The target is a thiol:disulfide interchange protein from Tepidiphilus.

Target sequence: MRQGRKRMAWWAGLGLVWTLTAAGETSVVSGGEAAWPEFGQERSAGAERVDFSRLPLERAIAMVHGAGARKIVSFEDPNCAYCKKLMRELEAVDDVTVYVFLYPILEGDSWEKSRQIWCAPDRARAWRAWMLEGKEPASASPGCDASALEHNLALGRRLGISVVPTIVLPSGRRIPGLIRAPDLMDFLSRER

Starting minibinder: NEELKRKLEELKEAKDAGDFEALRELFVQIVKELQIPKDPELIEIYDEASETYIEALKREIEK

Modelled complex:
């Protein structure tokens, strides 16, 4: 625990008045200021750039096309029809690595399907086979650590990602919804 | 369906007006409601909204 006492140590010069704020409560509690972070942040975050360099790519499935020199990120759900269409579009995109964050936000068995794919020996093959061919992934082993999925959900919520698929370009720009291969290649050629 | 069609028209108006902030907000609202479109009409609305957004995004990046 120790949380209470450790936090009290930040009394460096601010005085007692500021101790009223335990959670989102500090200067925000000063009344006149809006509950800014929650409401305004979601709208802004959904509209603005992601810090691509800080995305935890180790929690993604790397789908390599050609030499794979260019990187994009995609948040996808295994039951998402437009995500399956995106996979087909990406067959035409060369020299890119698509880092797929499994993001089970749709109804049905999205969580369990994501777990089966993440726990597969070859995640990229399992993902491709399911999304392109509808090949059911094998049951996840009881010992598989699927904590990456919980981290992906938390990450997507922090980034304000409410739509699948959502692509994130190296510039940090977002493309919610399906994008066609010619348009994606055009955006990638403009990435500077 | 009629409400979504109205939003699609507003999306097109925002594109024509060059109002990318409004465009982005309307697009996200449309696709968020249509994440699992099962009706051919709803699929068509999704596709048209997506094309509208992509065209506008291309212009925005060229700036």

All structures and binding effects here are model predictions, so experiments might show something different.

In the binder's loop, Ile36 rests against target Leu106. If you tried I36N, what outcome for binding would you anticipate? A large predicted improvement, and this variant becomes the parent sequence. Asn36 hydrogen-bonds to the backbone of target Asn79 and Ala81. A short amide probably suits this spot because it can pair with exposed backbone groups, which a hydrocarbon cannot do.

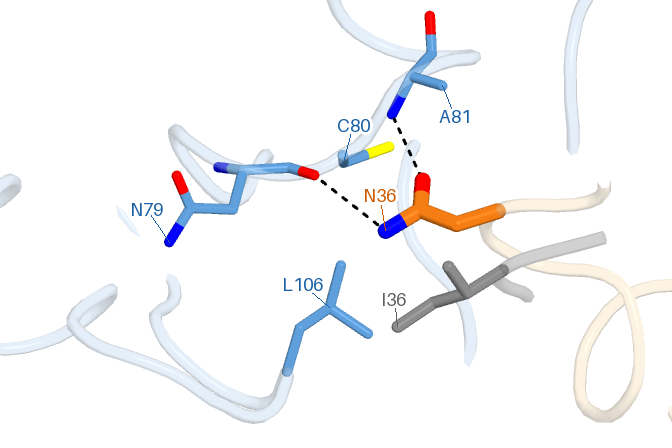
I36N near target Asn79, Ala81 and Leu106, with the old side chain gray, the new one orange and target residues blue. The close-ups each come from a single predicted structure, whose polar contacts are dashed; the discussion ignores those that don't recur across predictions.

Tyr46, in the binder's third helix, lies against target Tyr82 and Leu178 and hydrogen-bonds to the latter's backbone. Verdict on Y46L? Strongly detrimental in the prediction, so Tyr46 stays. Leucine still touches target Tyr82 but no longer reaches Leu178. Elsewhere in the binder, Ser50 loses its bond to target Leu178 and Pro37 leaves target Tyr82, although Asp47 gains a hydrogen bond to that tyrosine. Leucine seems too short to fill the ring's place.

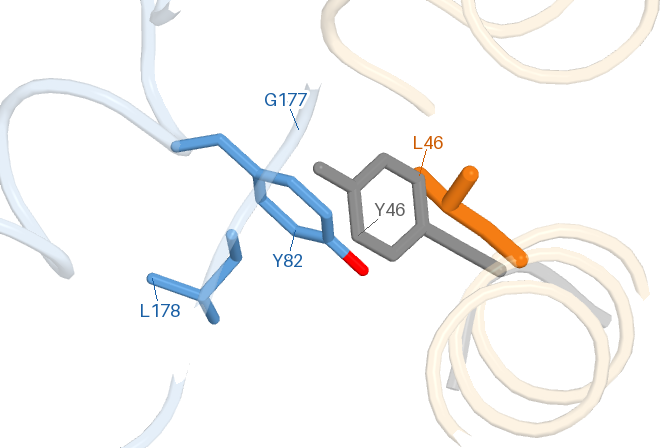
Y46L beside target Tyr82, Gly177 and Leu178.

Now take binder Asn36 and Tyr46, with their bonds to the target backbone, along with third-helix Leu57, which touches target Ile175 and Phe187. Does binding get worse or better with N36H+Y46W+L57A? Much worse, by prediction, and the parent sequence stands. The binder cannot be placed reliably on the target, so there are no new contacts to interpret or to implicate any one mutation.

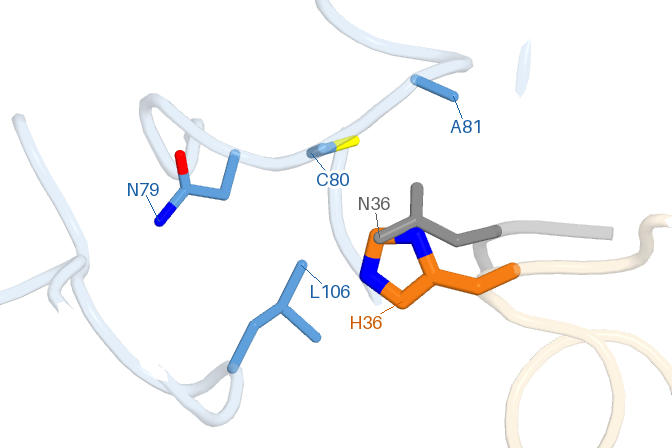
N36H with target Asn79, Cys80, Ala81 and Leu106.

Leu34, in the binder's loop, only grazes target Tyr82. Is binding enhanced by L34R? No, it is predicted to be diminished, and leucine is retained. Arginine finds no lasting partner, while binder Tyr46 and Ser50 lose their hydrogen bonds to target Leu178. New contacts from binder Asp47 to target Tyr82 and binder Ile61 to target Arg190 do not compensate. The effect looks indirect, perhaps arising through the shape of the loop.

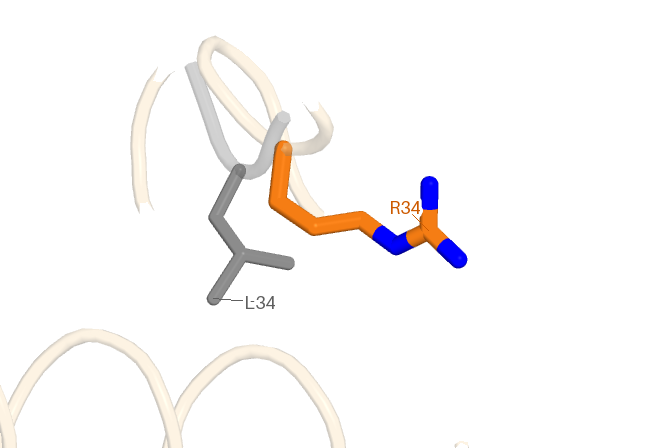
L34R, with no target residue near enough to be drawn.

In the parent sequence, loop residue Gln35 touches target Leu106, Tyr46 spans target Tyr82 and Leu178, and third-helix Glu62 forms a salt bridge with target Arg190. What would you anticipate from Q35W+Y46I+E62Y? A steep decline in computed binding, so none is kept. Binder Trp35 meets target Cys80, Leu106, Val163 and Val164, while binder Tyr62 hydrogen-bonds to target Asp186 and lies against Phe187 and Arg190. But the Arg190 salt bridge is gone, and binder Ile46 touches only target Tyr82. The resemblance to Y46L makes position 46 a suspect, though this trial cannot isolate it.

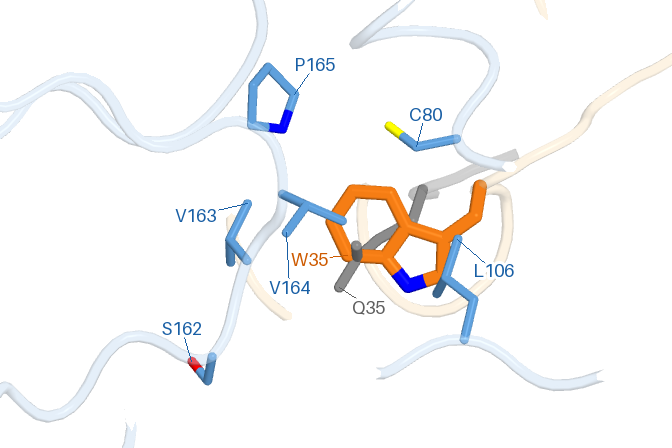
Q35W among target Cys80, Leu106, Val163 and Val164.

Ile54, in the binder's third helix, nestles against target Ile179, Asp183 and Phe187. It changes here together with Gln35 and Glu62, the partners of target Leu106 and Arg190. Verdict on Q35W+I54F+E62Q? Detrimental, as modelled, and the parent sequence is unchanged. Phe54 contacts target Ile175, Leu178 and Ile179, leaving Asp183 and Phe187. Binder Trp35 and Gln62 keep the old neighbours, but the salt bridge disappears, as do binder Asn36's bonds to the target backbone. Any of these losses could contribute.

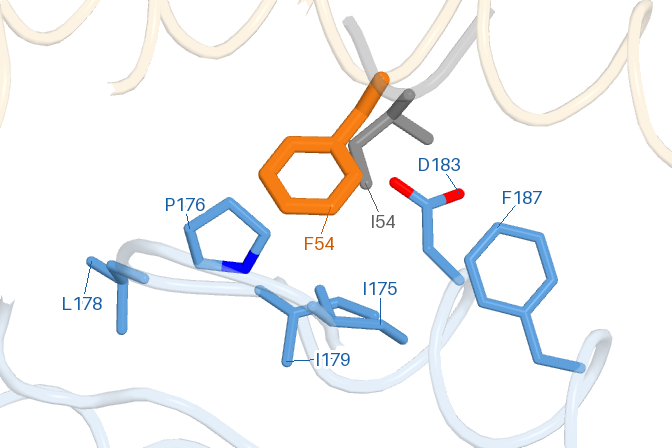
I54F with target Ile175, Leu178, Ile179, Asp183 and Phe187.

Binder Asn36 bonds to target Asn79 and Ala81, while on the third helix Tyr53 touches target Pro176 and Ile61 touches target Arg173 and Phe187. Can you tell me whether binding gets worse or better with N36Y+Y53H+I61P? Far worse, the prediction says, and the variant is dropped. The binder shifts position. Its Tyr36 leans on target Cys80 and Leu106 without the hydrogen bonds, His53 stays on target Pro176, and Pro61 has no stable contact. Proline may also disturb the end of the helix, since it lacks a backbone amide hydrogen.

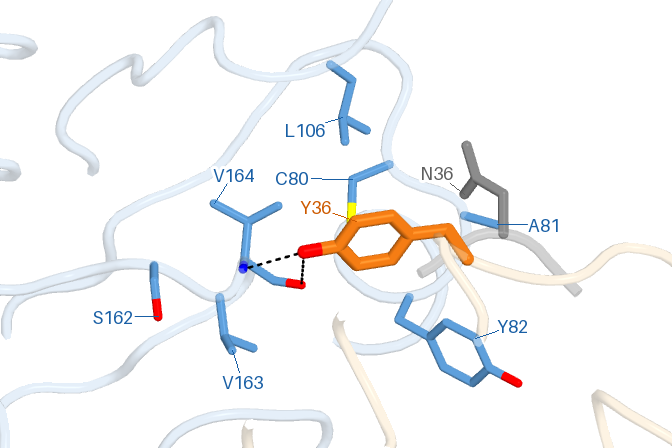
N36Y near target Cys80, Ala81, Tyr82 and Leu106.

Glu60, on the binder's third helix, has no regular target partner, whereas Gln35 has target Leu106 and Tyr46 has target Tyr82 and Leu178. Is binding enhanced by Q35W+Y46V+E60K? No, predicted binding is greatly diminished, and these mutations are set aside. No dependable arrangement of the complex emerges, so contacts cannot explain the result, though it fits the earlier cost of replacing Tyr46.

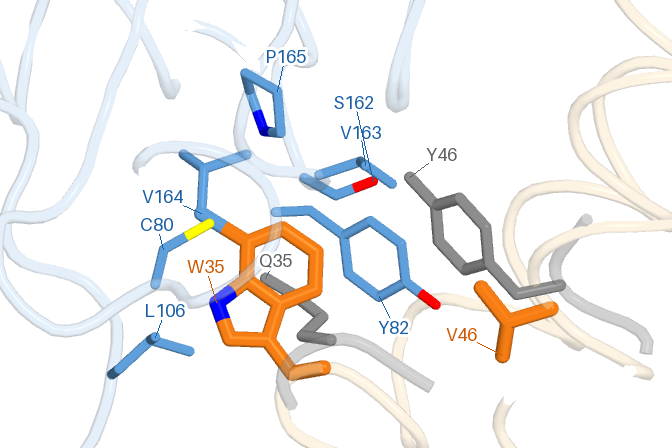
Q35W and Y46V with target Cys80, Tyr82, Leu106 and Val163.

Ser50, in the binder's third helix, bonds to the backbone of target Leu178. Suppose it changes along with Gln35, on target Leu106, and Glu62, paired with target Arg190. What would you expect from Q35A+S50A+E62K? A decline in modelled binding, leaving the parent sequence in place. The alanines only brush the former partners, and Lys62 puts a positive charge beside target Arg190. Lost contact and charge repulsion are both plausible causes.

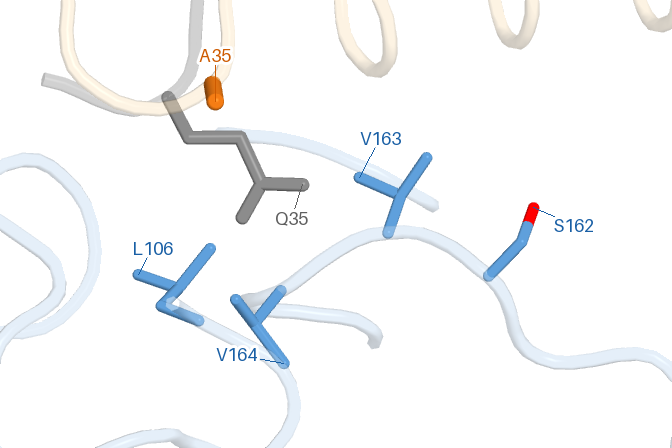
Q35A beside target Leu106, Ser162, Val163 and Val164.

Val31, in the binder's second helix, touches target Val163. Binder Tyr46 still meets target Tyr82 and Leu178, and binder Ile61 meets target Arg173 and Phe187. Verdict on V31S+Y46R+I61L? Predicted to be detrimental, and not carried forward. Ser31 and Leu61 preserve their predecessors' contacts, but Arg46 keeps only target Tyr82, and binder Ser50 loses its backbone bond. Length alone apparently cannot replace the tyrosine, although the other mutations may share the cost.

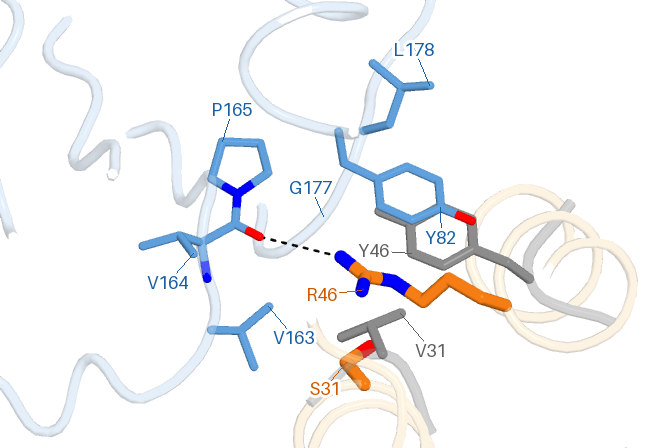
Y46R and V31S with target Tyr82, Val163 and Leu178.

Lys58, in the binder's third helix, lies along target Phe187 and makes a salt bridge with Asp183. Is binding worse or better with K58T? Worse, according to the prediction, so lysine remains. Threonine merely skims target Phe187 and Arg190. Lysine probably serves twice here, packing with its long hydrocarbon stem and pairing with its charged tip.

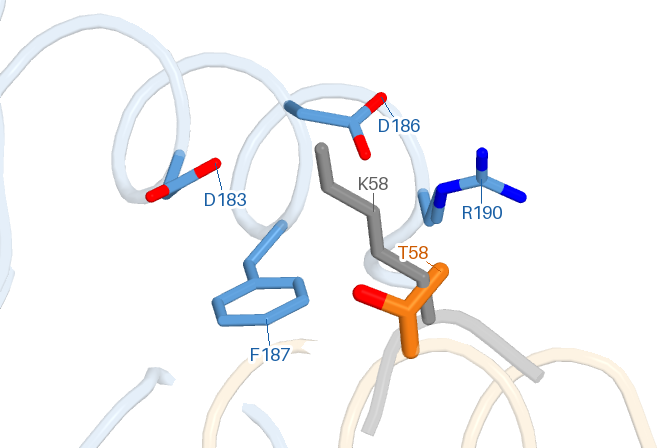
K58T facing target Asp183, Phe187 and Arg190.

Return to binder Ser50 and its bond to the backbone of target Leu178. Is binding enhanced by S50D? No, computed binding is essentially unaltered, and serine stays. Aspartate keeps a backbone bond and adds packing against Leu178, while binder Asp47 gains a hydrogen bond to target Tyr82. Either small polar residue seems acceptable, and the extra contacts bring no evident benefit.

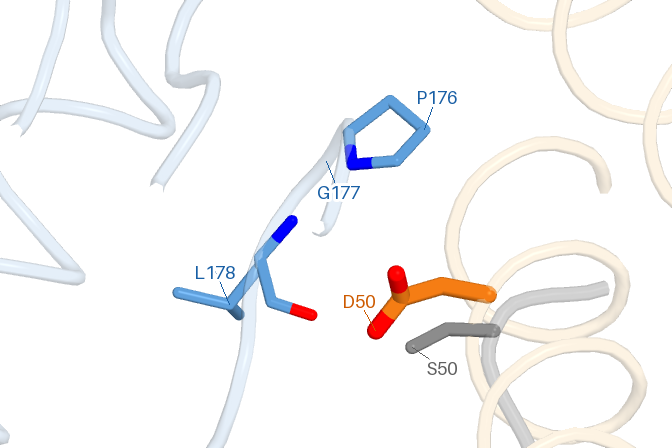
S50D beside target Pro176, Gly177 and Leu178.

Phe27, in the binder's second helix, sits against target Pro176. If you tried F27Q, what would you anticipate? A large improvement in predicted binding, giving a new parent sequence. Gln27 still touches Pro176 and now hydrogen-bonds to its backbone. Binder Arg24 also gains bonds to the backbone of target Ala45 and Gly46, despite approaching the like-charged target Arg174. Binder Lys32 leaves target Ser162, and binder Ser50 loses its bond to target Leu178. As at position 36, an amide that satisfies exposed backbone appears to be worth more than hydrophobic contact alone.

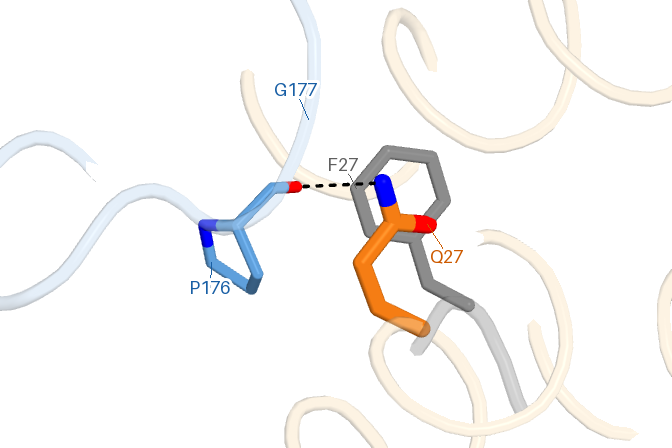
F27Q next to target Pro176 and Gly177.

That leaves second-helix Arg24 bonded to target Ala45 and Gly46, close to Arg174. Binder Gln35 touches target Leu106, and binder Tyr53 touches target Pro176 while now bonding to the backbone of Arg174. Verdict on R24F+Q35P+Y53F? Beneficial, as predicted, and all three enter the parent sequence. Phe24 covers target Gly46, Ala47, Arg174 and Pro176, Phe53 meets target Ile175 and Pro176, and Pro35 only grazes target Ala81 and Leu106. Binder Phe20 reaches target Ala47, and binder Asp47 forms a salt bridge with target Lys85, although Tyr46 loses its backbone bond. Better packing and less charge repulsion may explain the gain, but the credit cannot be divided.

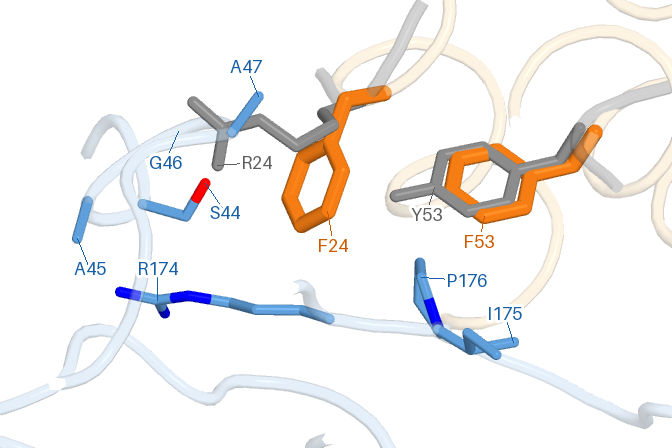
R24F and Y53F with target Gly46, Ala47, Arg174, Ile175 and Pro176.

Binder Glu62 still has its salt bridge to target Arg190. Can you tell me whether binding gets worse or better with E62R? Most likely neither, going by the prediction, so glutamate is kept. Arg62 hardly meets Arg190, and the bridge is lost. Near the end of the chain, such a pair may be too exposed to matter much, which also cautions against blaming E62K for the earlier decline.

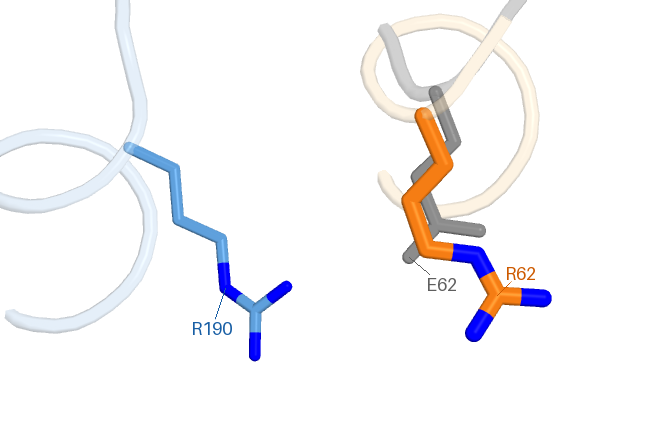
E62R beside target Arg190.

Binder Ile61 rests on target Arg173 and Phe187. Is binding enhanced by I61M? No, it is essentially unaltered in the model, and isoleucine stays. Methionine keeps both contacts and reaches target Arg190, but binder Asp47 loses its bridge to target Lys85 and binder Ile54 leaves target Ile175. These changes may offset each other, or the site may simply accept either hydrophobic side chain.

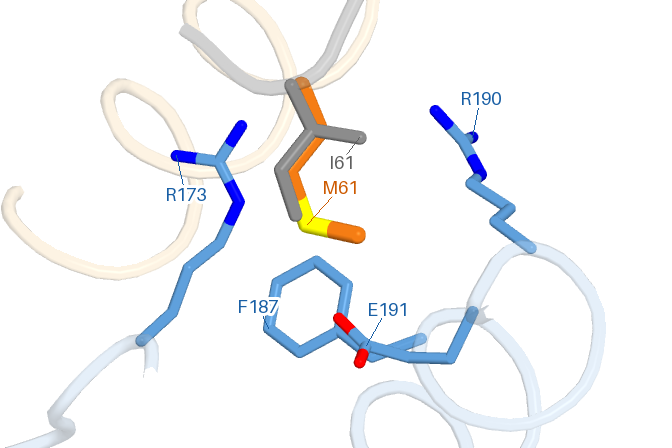
I61M with target Arg173, Phe187, Arg190 and Glu191.

The best design overall carries R24F+F27Q+Q35P+I36N+Y53F. It is predicted to bind far better than the starting sequence, and its interface is modelled with confidence.

Final sequence: NEELKRKLEELKEAKDAGDFEALFELQVQIVKELPNPKDPELIEIYDEASETFIEALKREIEK

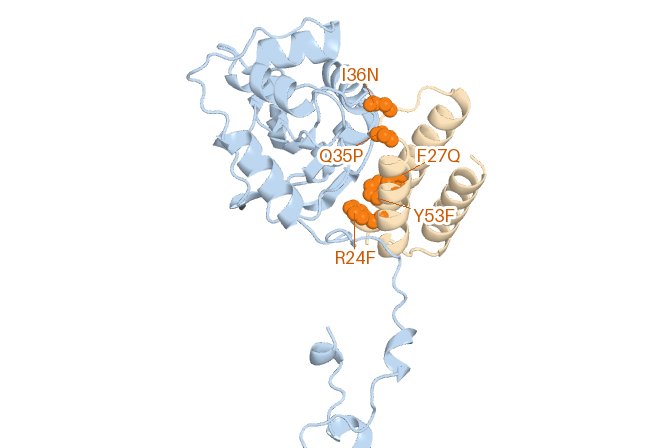
The whole final complex, with the target pale blue, the binder pale orange and side chains that differ from the start as orange spheres.

So what does this target want from a binder? The predictions most clearly favor amides that meet its exposed backbone: Asn36 for target Asn79 and Ala81, and Gln27 for target Pro176. They favor keeping Tyr46 against target Tyr82, probably for more than its hydrogen bond, which the best design lacks. They also favor the long, positive Lys58 opposite target Asp183.

Around these positions, the preferred design uses hydrophobic side chains. Binder Phe24 and Phe53 flank target Pro176, and binder Ile54, Leu57 and Ile61 line target Phe187, though the evidence for these comes mostly from combined mutations. There is room for aspartate at binder position 50, methionine at 61 and arginine at 62. The predictions argue against replacing binder Tyr46, shortening Lys58 to threonine or putting arginine at position 34, and against assuming that a bulkier side chain with more contacts will bind better.